# Designing a minibinder for a CENP-V/GFA domain-containing protein

The target is a CENP-V/GFA domain-containing protein.

Target sequence: MLEMSHVGSCLCNQVKFSVTNEINTVYHCHCSLCRKQTGTGANAATLVNKDKFEWLSGLELVRTYKKETGFTSSFCSQCGSPVPNLVGTTDFMWIPLGLLDKDIVVLKKLNFCIVSKSNWVNTVDADESYDELPTLNELNILFD

Starting binder sequence: NPELTPEEQQAFQLDLQEMALYAQFPVPPERRQALVDRMRERYVNNAGLSEEELQAEVRRALQ

Predicted starting complex, target first:
């Protein structure tokens, strides 16, 4: 556990990254931007401190779409996979869980923005659910 | 910002990070406006920041 390094990759395997922190808390975010970014009913992800994140390869293929509102979405330009993305000016890096090469040990499951959940999304199994996004202070506590 | 104490500057940076978080994960408009209003009260009305500086820093945080 103390030496865990989680490696992830995009669909074409050219963009690779590592996280040198344990990933034990995960979330599903049901907000509309998360749904459109992933093309699914929820964004299954975690947040890690950017100091624990490293690109291993393929950074030259990463492109970032930016809305005028400040929303950003990074993706592999070769295969289209959403890839890790710095969360604005925070210290968090967004990690889409589906890119991780190996399973993780999940100790805590969260739902964010549950009031925006689509009716075709199956039963949500979570330890805590939030109607909207938690505050930055709450996120700092949840994803230390 | 030299107009704020070290404690005020630290709090201001955290509030700017919260604004950037709201751009990445949308919240109801009234929640975003409430944050701006609290920042104005704390840093402009009750400290040394000008309204123009507040707006400029908020804009920069969303870039």
């Amino acid at each position: 556990m103390l030496e865990m390094s989680h490696v992830g990759s995009c669909l074409c395997n050219q963009v690779k990254f590592s996280v040198t922190n344990e990933i034990n808390t995960v979330y599903h975010c049901h907000c509309s931007l998360c749904r459109k970014q992933t093309g699914t009913g929820a964004n299954a992800a975690t947040l890690v401190n950017k100091d624990k994140f490293e690109w291993l390869s393929g950074l030259e293929l990463v492109r970032t779409y930016k809305k005028e509102t400040g929303f950003t979405s990074s993706f592999c330009s070769q295969c289209g996979s959403p890839v890790p993305n710095l969360v604005g000016t925070t210290d968090f890096m967004w990690i889409p869980l589906g890119l991780l090469d190996k399973d993780i040990v999940v100790l805590k499951k969260l739902n964010f923005c549950i009031v925006s959940k689509s009716n075709w999304v199956n039963t949500v199994d979570a330890d805590e659910s939030y109607d909207e996004l938690p505050t930055l202070n709450e996120l700092n506590i949840l994803f230390d | 910002n030299p107009e704020l104490t070290p404690e005020e500057q630290q709090a201001f940076q955290l509030d700017l990070q919260e604004m950037a978080l709201y751009a990445q994960f949308p919240v109801p408009p009234e929640r975003r406006q409430a944050l701006v209003d609290r920042m104005r009260e704390r840093y402009v009305n009750n400290a040394g920041l000008s309204e123009e500086e507040l707006q400029a820093e908020v804009r920069r945080a969303l870039q």

All structures and binding effects here are computed predictions, and experiments might show something different.

## Helix 1 and the adjoining loop

Round 1 makes Gln24Trp/Phe25Ile in the starting binder, and the pair is predicted to be neutral. Binder Gln24 lies against target Phe71 and Val87 and hydrogen-bonds to the side chain and backbone of Thr72. Tryptophan gives up those bonds but reaches target Trp94 and Leu133. In the binder's loop, Ile25 keeps target Cys34 and Leu133 while trading Cys29 and Val87 for Cys31. New hydrophobic contact may offset the losses, and the starting design remains the template on which substitutions are made.

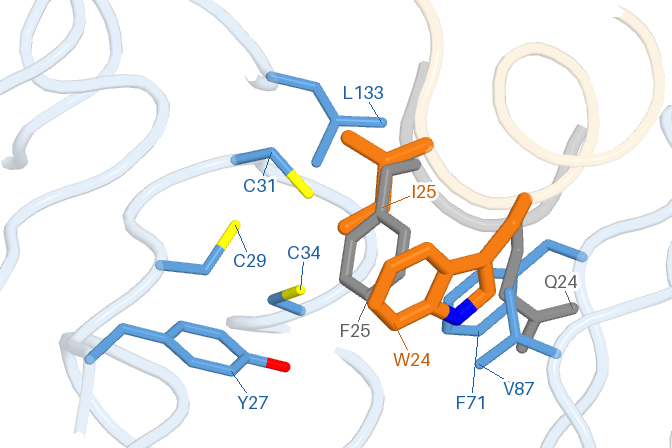
Gln24Trp/Phe25Ile near target Cys34, Phe71, Val87 and Leu133, with old side chains in gray, new ones in orange and target residues in blue. The close-ups each come from a single predicted structure, whose polar contacts are dashed; a bond that most other predictions lack is treated as absent in the text.

In round 2, Glu3Asn/Leu14Phe is predicted to be beneficial. Binder position 3, in a loop, has no lasting contact with the target in either form. On helix 1, Leu14 only grazes target Leu136, whereas phenylalanine rests on Leu136 and Asn137. Binder Gln17 also gains packing against target Thr89 and a hydrogen bond to its backbone. The larger ring is a plausible source of the gain, although it is not tested alone. Both substitutions enter the template.

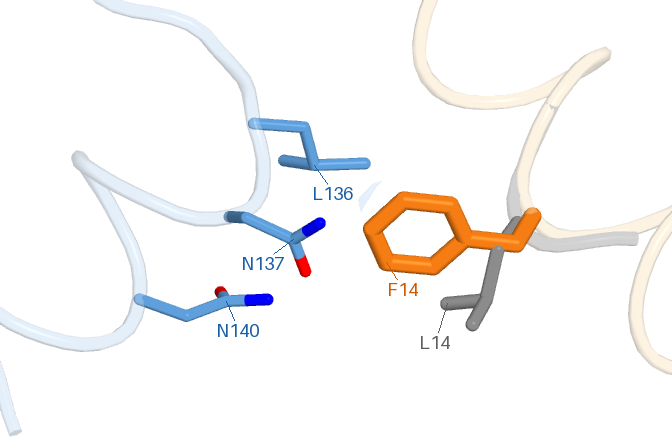
Leu14Phe beside target Leu136, Asn137 and Asn140.

Round 3 tries Phe14Leu/Glu18Arg, which is predicted to be strongly deleterious. In the template, binder Glu18 on helix 1 lies against target Leu136 and hydrogen-bonds to its backbone. A carboxylate can accept a bond from a backbone amide, which an arginine side chain cannot, and the return to Leu14 removes the neighboring ring as well. The variant cannot be placed reliably on the target, so its contacts are unknown and either change could be responsible.

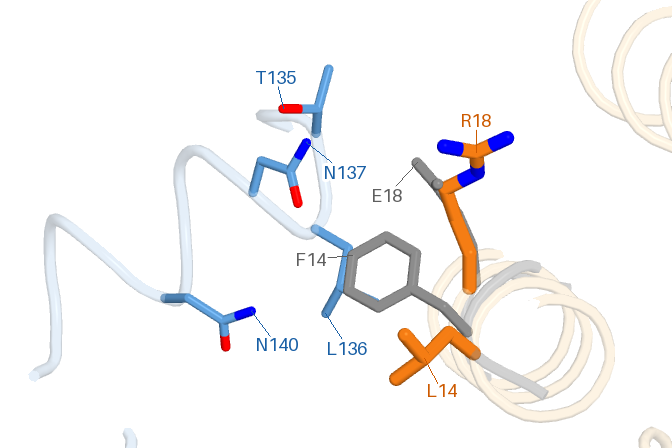
Phe14Leu/Glu18Arg with target Thr135, Leu136, Asn137 and Asn140.

Phe25Tyr, the sole substitution of round 4, is predicted to be deleterious. Binder Phe25 sits against target Cys29, Cys34 and Leu133; tyrosine keeps the latter two and exchanges Cys29 for Val87. A hydroxyl group is costly to bury without a partner, and this one makes no hydrogen bond to the target, which may explain the loss. The template keeps phenylalanine.

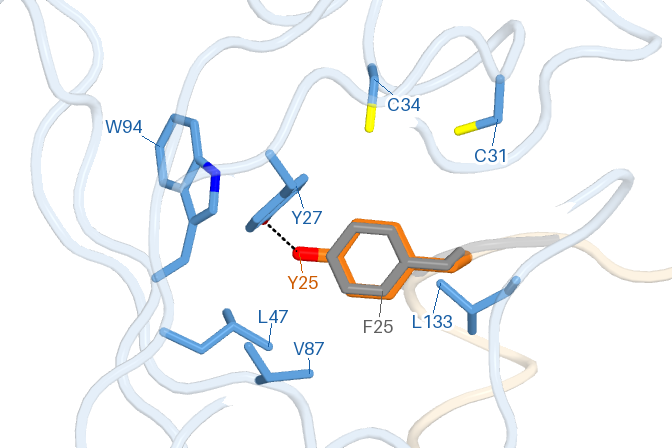
Phe25Tyr among target Tyr27, Cys31, Cys34, Val87 and Leu133.

Round 5 introduces Gln17Phe, and the predicted effect is strongly deleterious. On helix 1, binder Gln17 touches target Thr89 and Thr90 and bonds to the Thr89 backbone. Phenylalanine retains only the packing on Thr89. Elsewhere, binder Ala20 loses target Gly88, and binder Phe25 loses target Cys29. This polar target loop seems better served by an amide than by a bulky nonpolar ring, and the substitution is discarded.

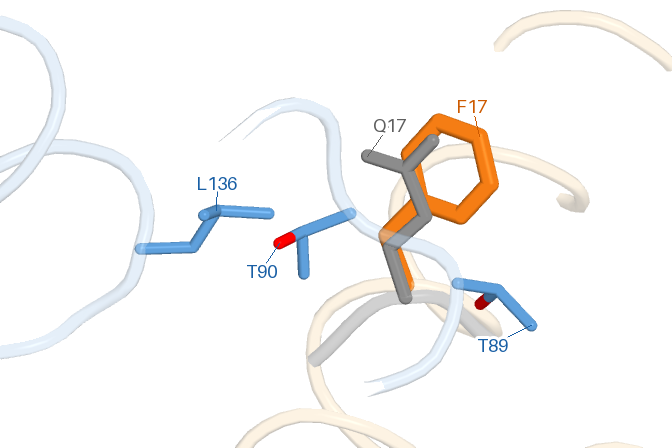
Gln17Phe next to target Thr89, Thr90 and Leu136.

## The supporting helices and the hydrophobic center

In round 6, Glu30Ala/Val58Ile is predicted to be beneficial. Binder position 30 lies in helix 2 and position 58 in helix 3, and neither engages the target consistently before or after, so the contacts do not explain the result. Alanine favors helices and isoleucine adds a little hydrophobic bulk, but an effect on the binder's own fold is only a conjecture. Both are carried forward.

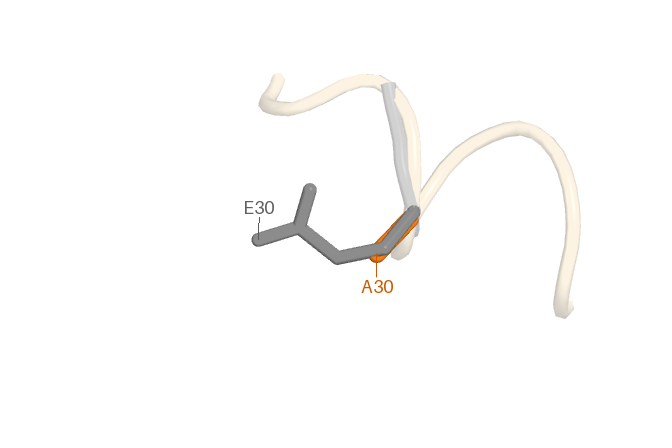
Glu30Ala, with no target residue near enough to be shown.

Leu21Trp/Gln24Met follows in round 7 and is predicted to be strongly deleterious. Binder Leu21, on helix 1, nestles among target Leu133, Leu136 and Leu139. Tryptophan keeps these, adding target Val87 and a hydrogen bond to the Pro134 backbone. Binder Met24, however, loses the bonds to target Thr72, and binder Gln17 no longer packs against target Thr89 and Thr90. The large indole may displace the helix, or the missing amide at position 24 may be the main cost. Despite its new contacts, the pair is dropped.

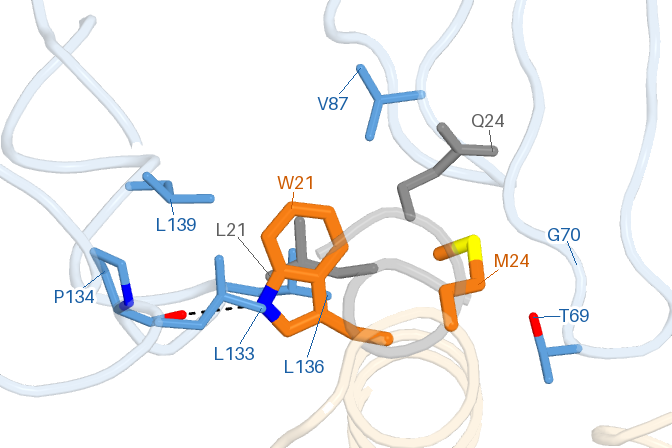
Leu21Trp/Gln24Met with target Gly70, Val87, Leu133, Pro134, Leu136 and Leu139.

For round 8, Phe14Tyr/Phe25Leu, the prediction is strongly deleterious. Binder Tyr14 preserves the ring's packing and adds hydrogen bonds to target Asn137 and Asn140. Binder Leu25 holds only target Leu133, letting go of Cys34 and Val87, and binder Gln17 loses its bond to the target Thr89 backbone. Poorer filling of the site around Cys34 is a reasonable explanation, but a cost from Tyr14 cannot be excluded. The template is unchanged.

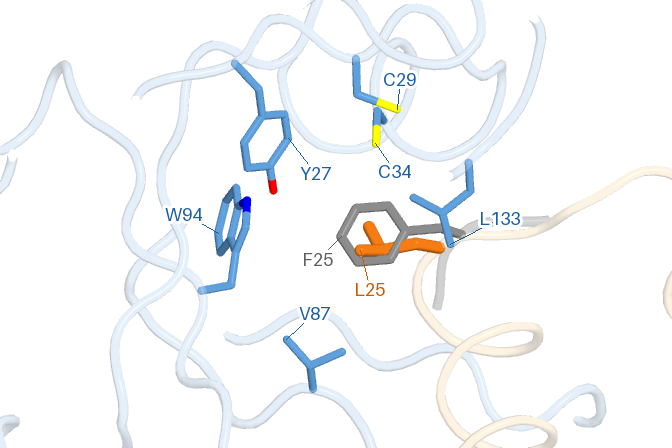
Phe25Leu among target Cys29, Cys34, Val87 and Leu133.

## Charged and polar contacts around the center

Round 9 combines Pro26Ile/Arg31Glu, which is predicted to be strongly deleterious. In the binder loop, isoleucine touches target Cys31 and Leu33 just as proline does. On helix 2, binder Arg31 forms a salt bridge with target Glu132 and a hydrogen bond to the Leu133 backbone. Glutamate loses both and puts a negative charge beside Glu132. Repulsion in place of attraction is the likelier cause, though the pairing leaves this unproven. Neither substitution is kept.

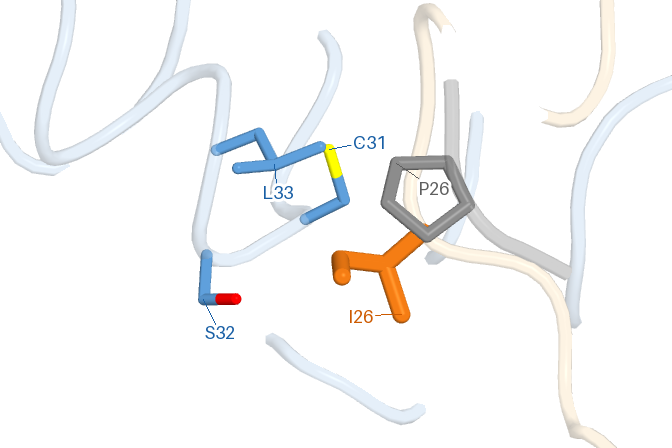
Pro26Ile beside target Cys31, Ser32 and Leu33.

Round 10 applies Gln17Phe to the current template, where it is again predicted to be strongly deleterious and is rejected. This time the ring stays against both target Thr89 and Thr90, yet the bond to the Thr89 backbone still disappears, as does the contact of binder Ala20 with target Gly88. Comparison with round 5 suggests that these shared losses matter more than packing on Thr90.

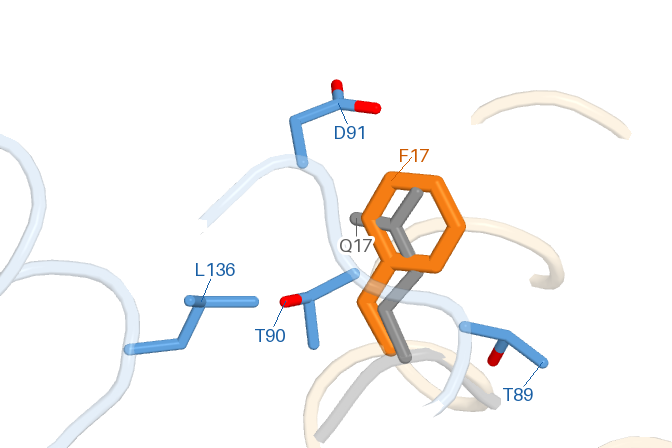
Gln17Phe with target Thr89, Thr90, Asp91 and Leu136.

Glu18Phe, in round 11, is predicted to be strongly deleterious. Phenylalanine offers hydrophobic surface, but its side chain cannot reproduce the hydrogen bond between binder Glu18 and the target Leu136 backbone. No dependable model of the complex emerges, so that explanation is an inference from the template. Unlike round 3, this round isolates position 18, and glutamate stays.

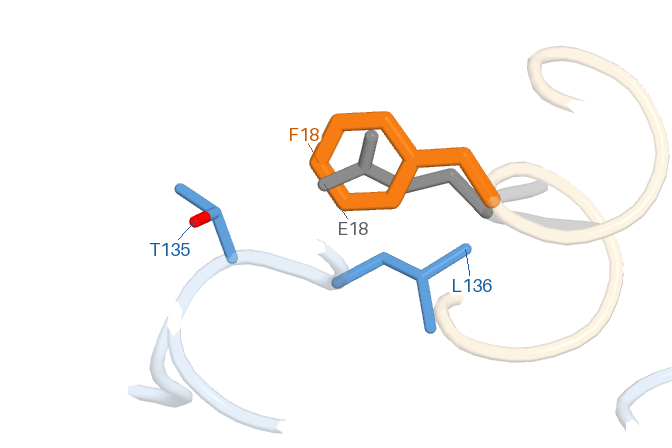
Glu18Phe near target Thr135 and Leu136.

In round 12, Leu21Val/Pro28Ser is predicted to be neutral. The shorter binder Val21 only brushes the target leucines against which Leu21 sits. In the binder loop, Pro28 rests against target Glu132, whereas serine hydrogen-bonds to it through both side chain and backbone. A polar gain may balance a hydrophobic loss, or both effects may be small. The template stays as it is.

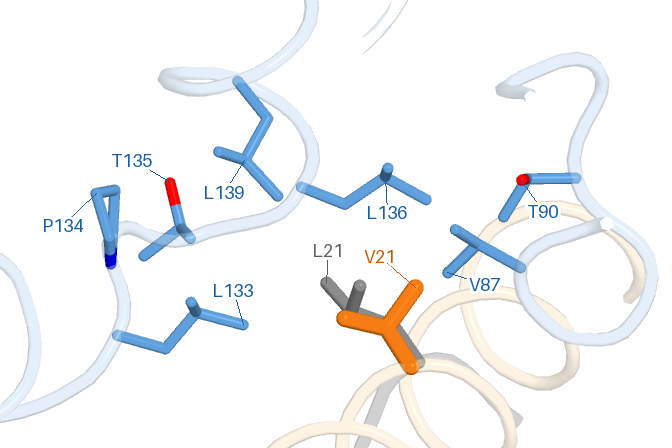
Leu21Val facing target Val87, Thr90, Leu133, Leu136 and Leu139.

Round 13 tests Leu16Ile/Gln17Glu, with a strongly deleterious predicted result. Binder position 16, on helix 1, makes only glancing contact with target Thr89 in either form. Binder Glu17 keeps the packing on target Thr89 and Thr90 but loses the backbone bond. Glutamate has nearly the shape of glutamine without its hydrogen-bond donor, which suggests that donation matters here, although the new charge or Ile16 may also contribute. The pair is set aside.

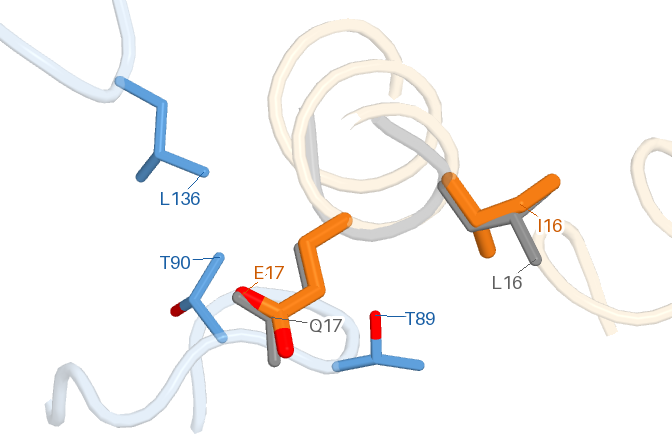
Leu16Ile/Gln17Glu beside target Thr89, Thr90 and Leu136.

The substitutions of round 14, Gln17His/Phe25Met, are predicted to be strongly deleterious and are not retained. Binder His17 bonds to both the backbone and side chain of target Thr89, but leaves Thr90. Binder Met25 keeps target Leu133 and reaches Tyr27 while losing Cys34 and Val87, the same loss seen with leucine. Either substitution could be at fault; a bond to Thr89 is evidently not enough to protect the design.

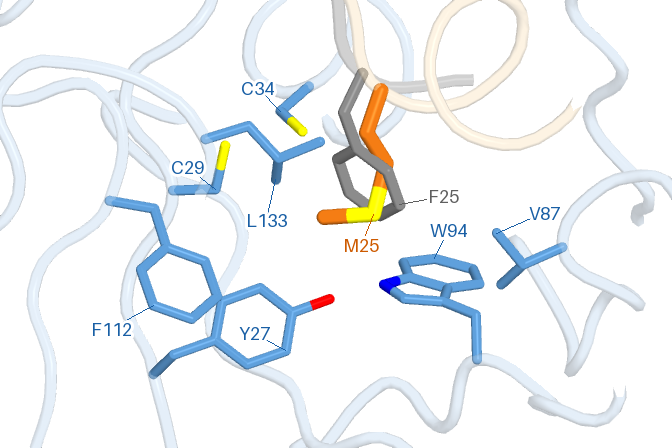
Phe25Met among target Tyr27, Cys34, Val87 and Leu133.

## The cysteine-rich segment and the leucine patch

Round 15 makes Pro26Ser, which is predicted to be beneficial. Serine preserves the binder loop's contacts with target Cys31 and Leu33 and adds a hydrogen bond to Ser32. Its neighbors adjust: binder Phe25 exchanges target Val87 for Cys31, and binder Val27 settles against target Leu133. The gain belongs to this one substitution, probably through the new bond and perhaps through release of proline's backbone constraint. Ser26 joins the template.

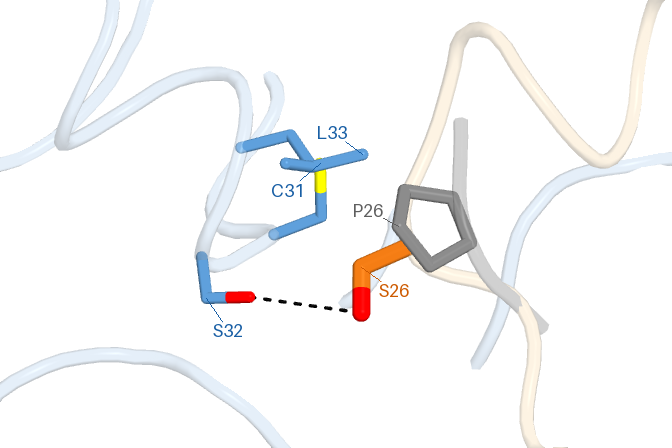
Pro26Ser with target Cys31, Ser32 and Leu33.

In round 16, Leu21Ala is predicted to be deleterious. Binder Leu21 spans target Leu133, Leu136 and Leu139, whereas alanine scarcely reaches Val87, Thr90 and Leu133. Binder Phe25 also shifts from target Cys31 to Tyr27. A methyl group probably leaves too much of the leucine patch uncovered; valine, tolerated alongside Ser28, retains more bulk. Leucine remains in place.

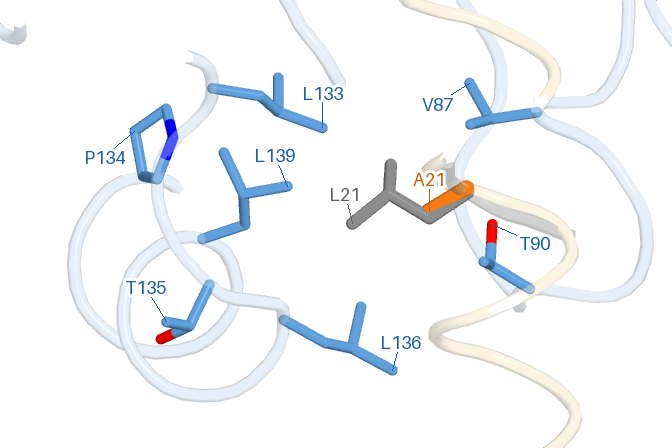
Leu21Ala facing target Val87, Thr90, Leu133, Leu136 and Leu139.

## The interface as a whole

The best design is the template from round 15. It carries Glu3Asn/Leu14Phe/Pro26Ser/Glu30Ala/Val58Ile and is predicted to be a large improvement on the start, with a confidently modelled interface.

Final binder sequence: NPNLTPEEQQAFQFDLQEMALYAQFSVPPARRQALVDRMRERYVNNAGLSEEELQAEIRRALQ

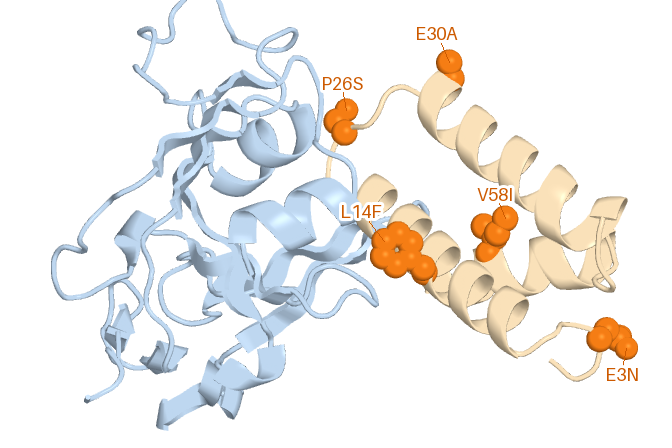
The final complex, with the target in pale blue, the binder in pale orange and side chains that differ from the start as orange spheres.

The predictions favor a binder that covers the target's hydrophobic surface with side chains of matching size. Binder Phe14 lies on target Leu136, binder Leu21 fills the leucine patch, and binder Phe25 sits between the target cysteines and Leu133. Alanine at 21 and tyrosine at 25 are each disfavored. Val21 and Ile25 appear in neutral pairs, whereas Trp21, Leu25 and Met25 appear only in strongly deleterious ones, so their individual effects remain uncertain.

Around this center, the predictions favor polar side chains with specific partners, often in the target backbone: binder Gln17 with target Thr89, Glu18 with target Leu136, Ser26 with target Ser32, and Arg31 with target Glu132 and Leu133. Binder Gln24 bonds to target Thr72, although tryptophan is tolerated there alongside Ile25. The changes to avoid are those that replace the hydrogen-bonding groups at 17 or 18 with nonpolar rings and, on the evidence of paired substitutions, those that put a negative charge at 17 or reverse the charge at 18 or 31.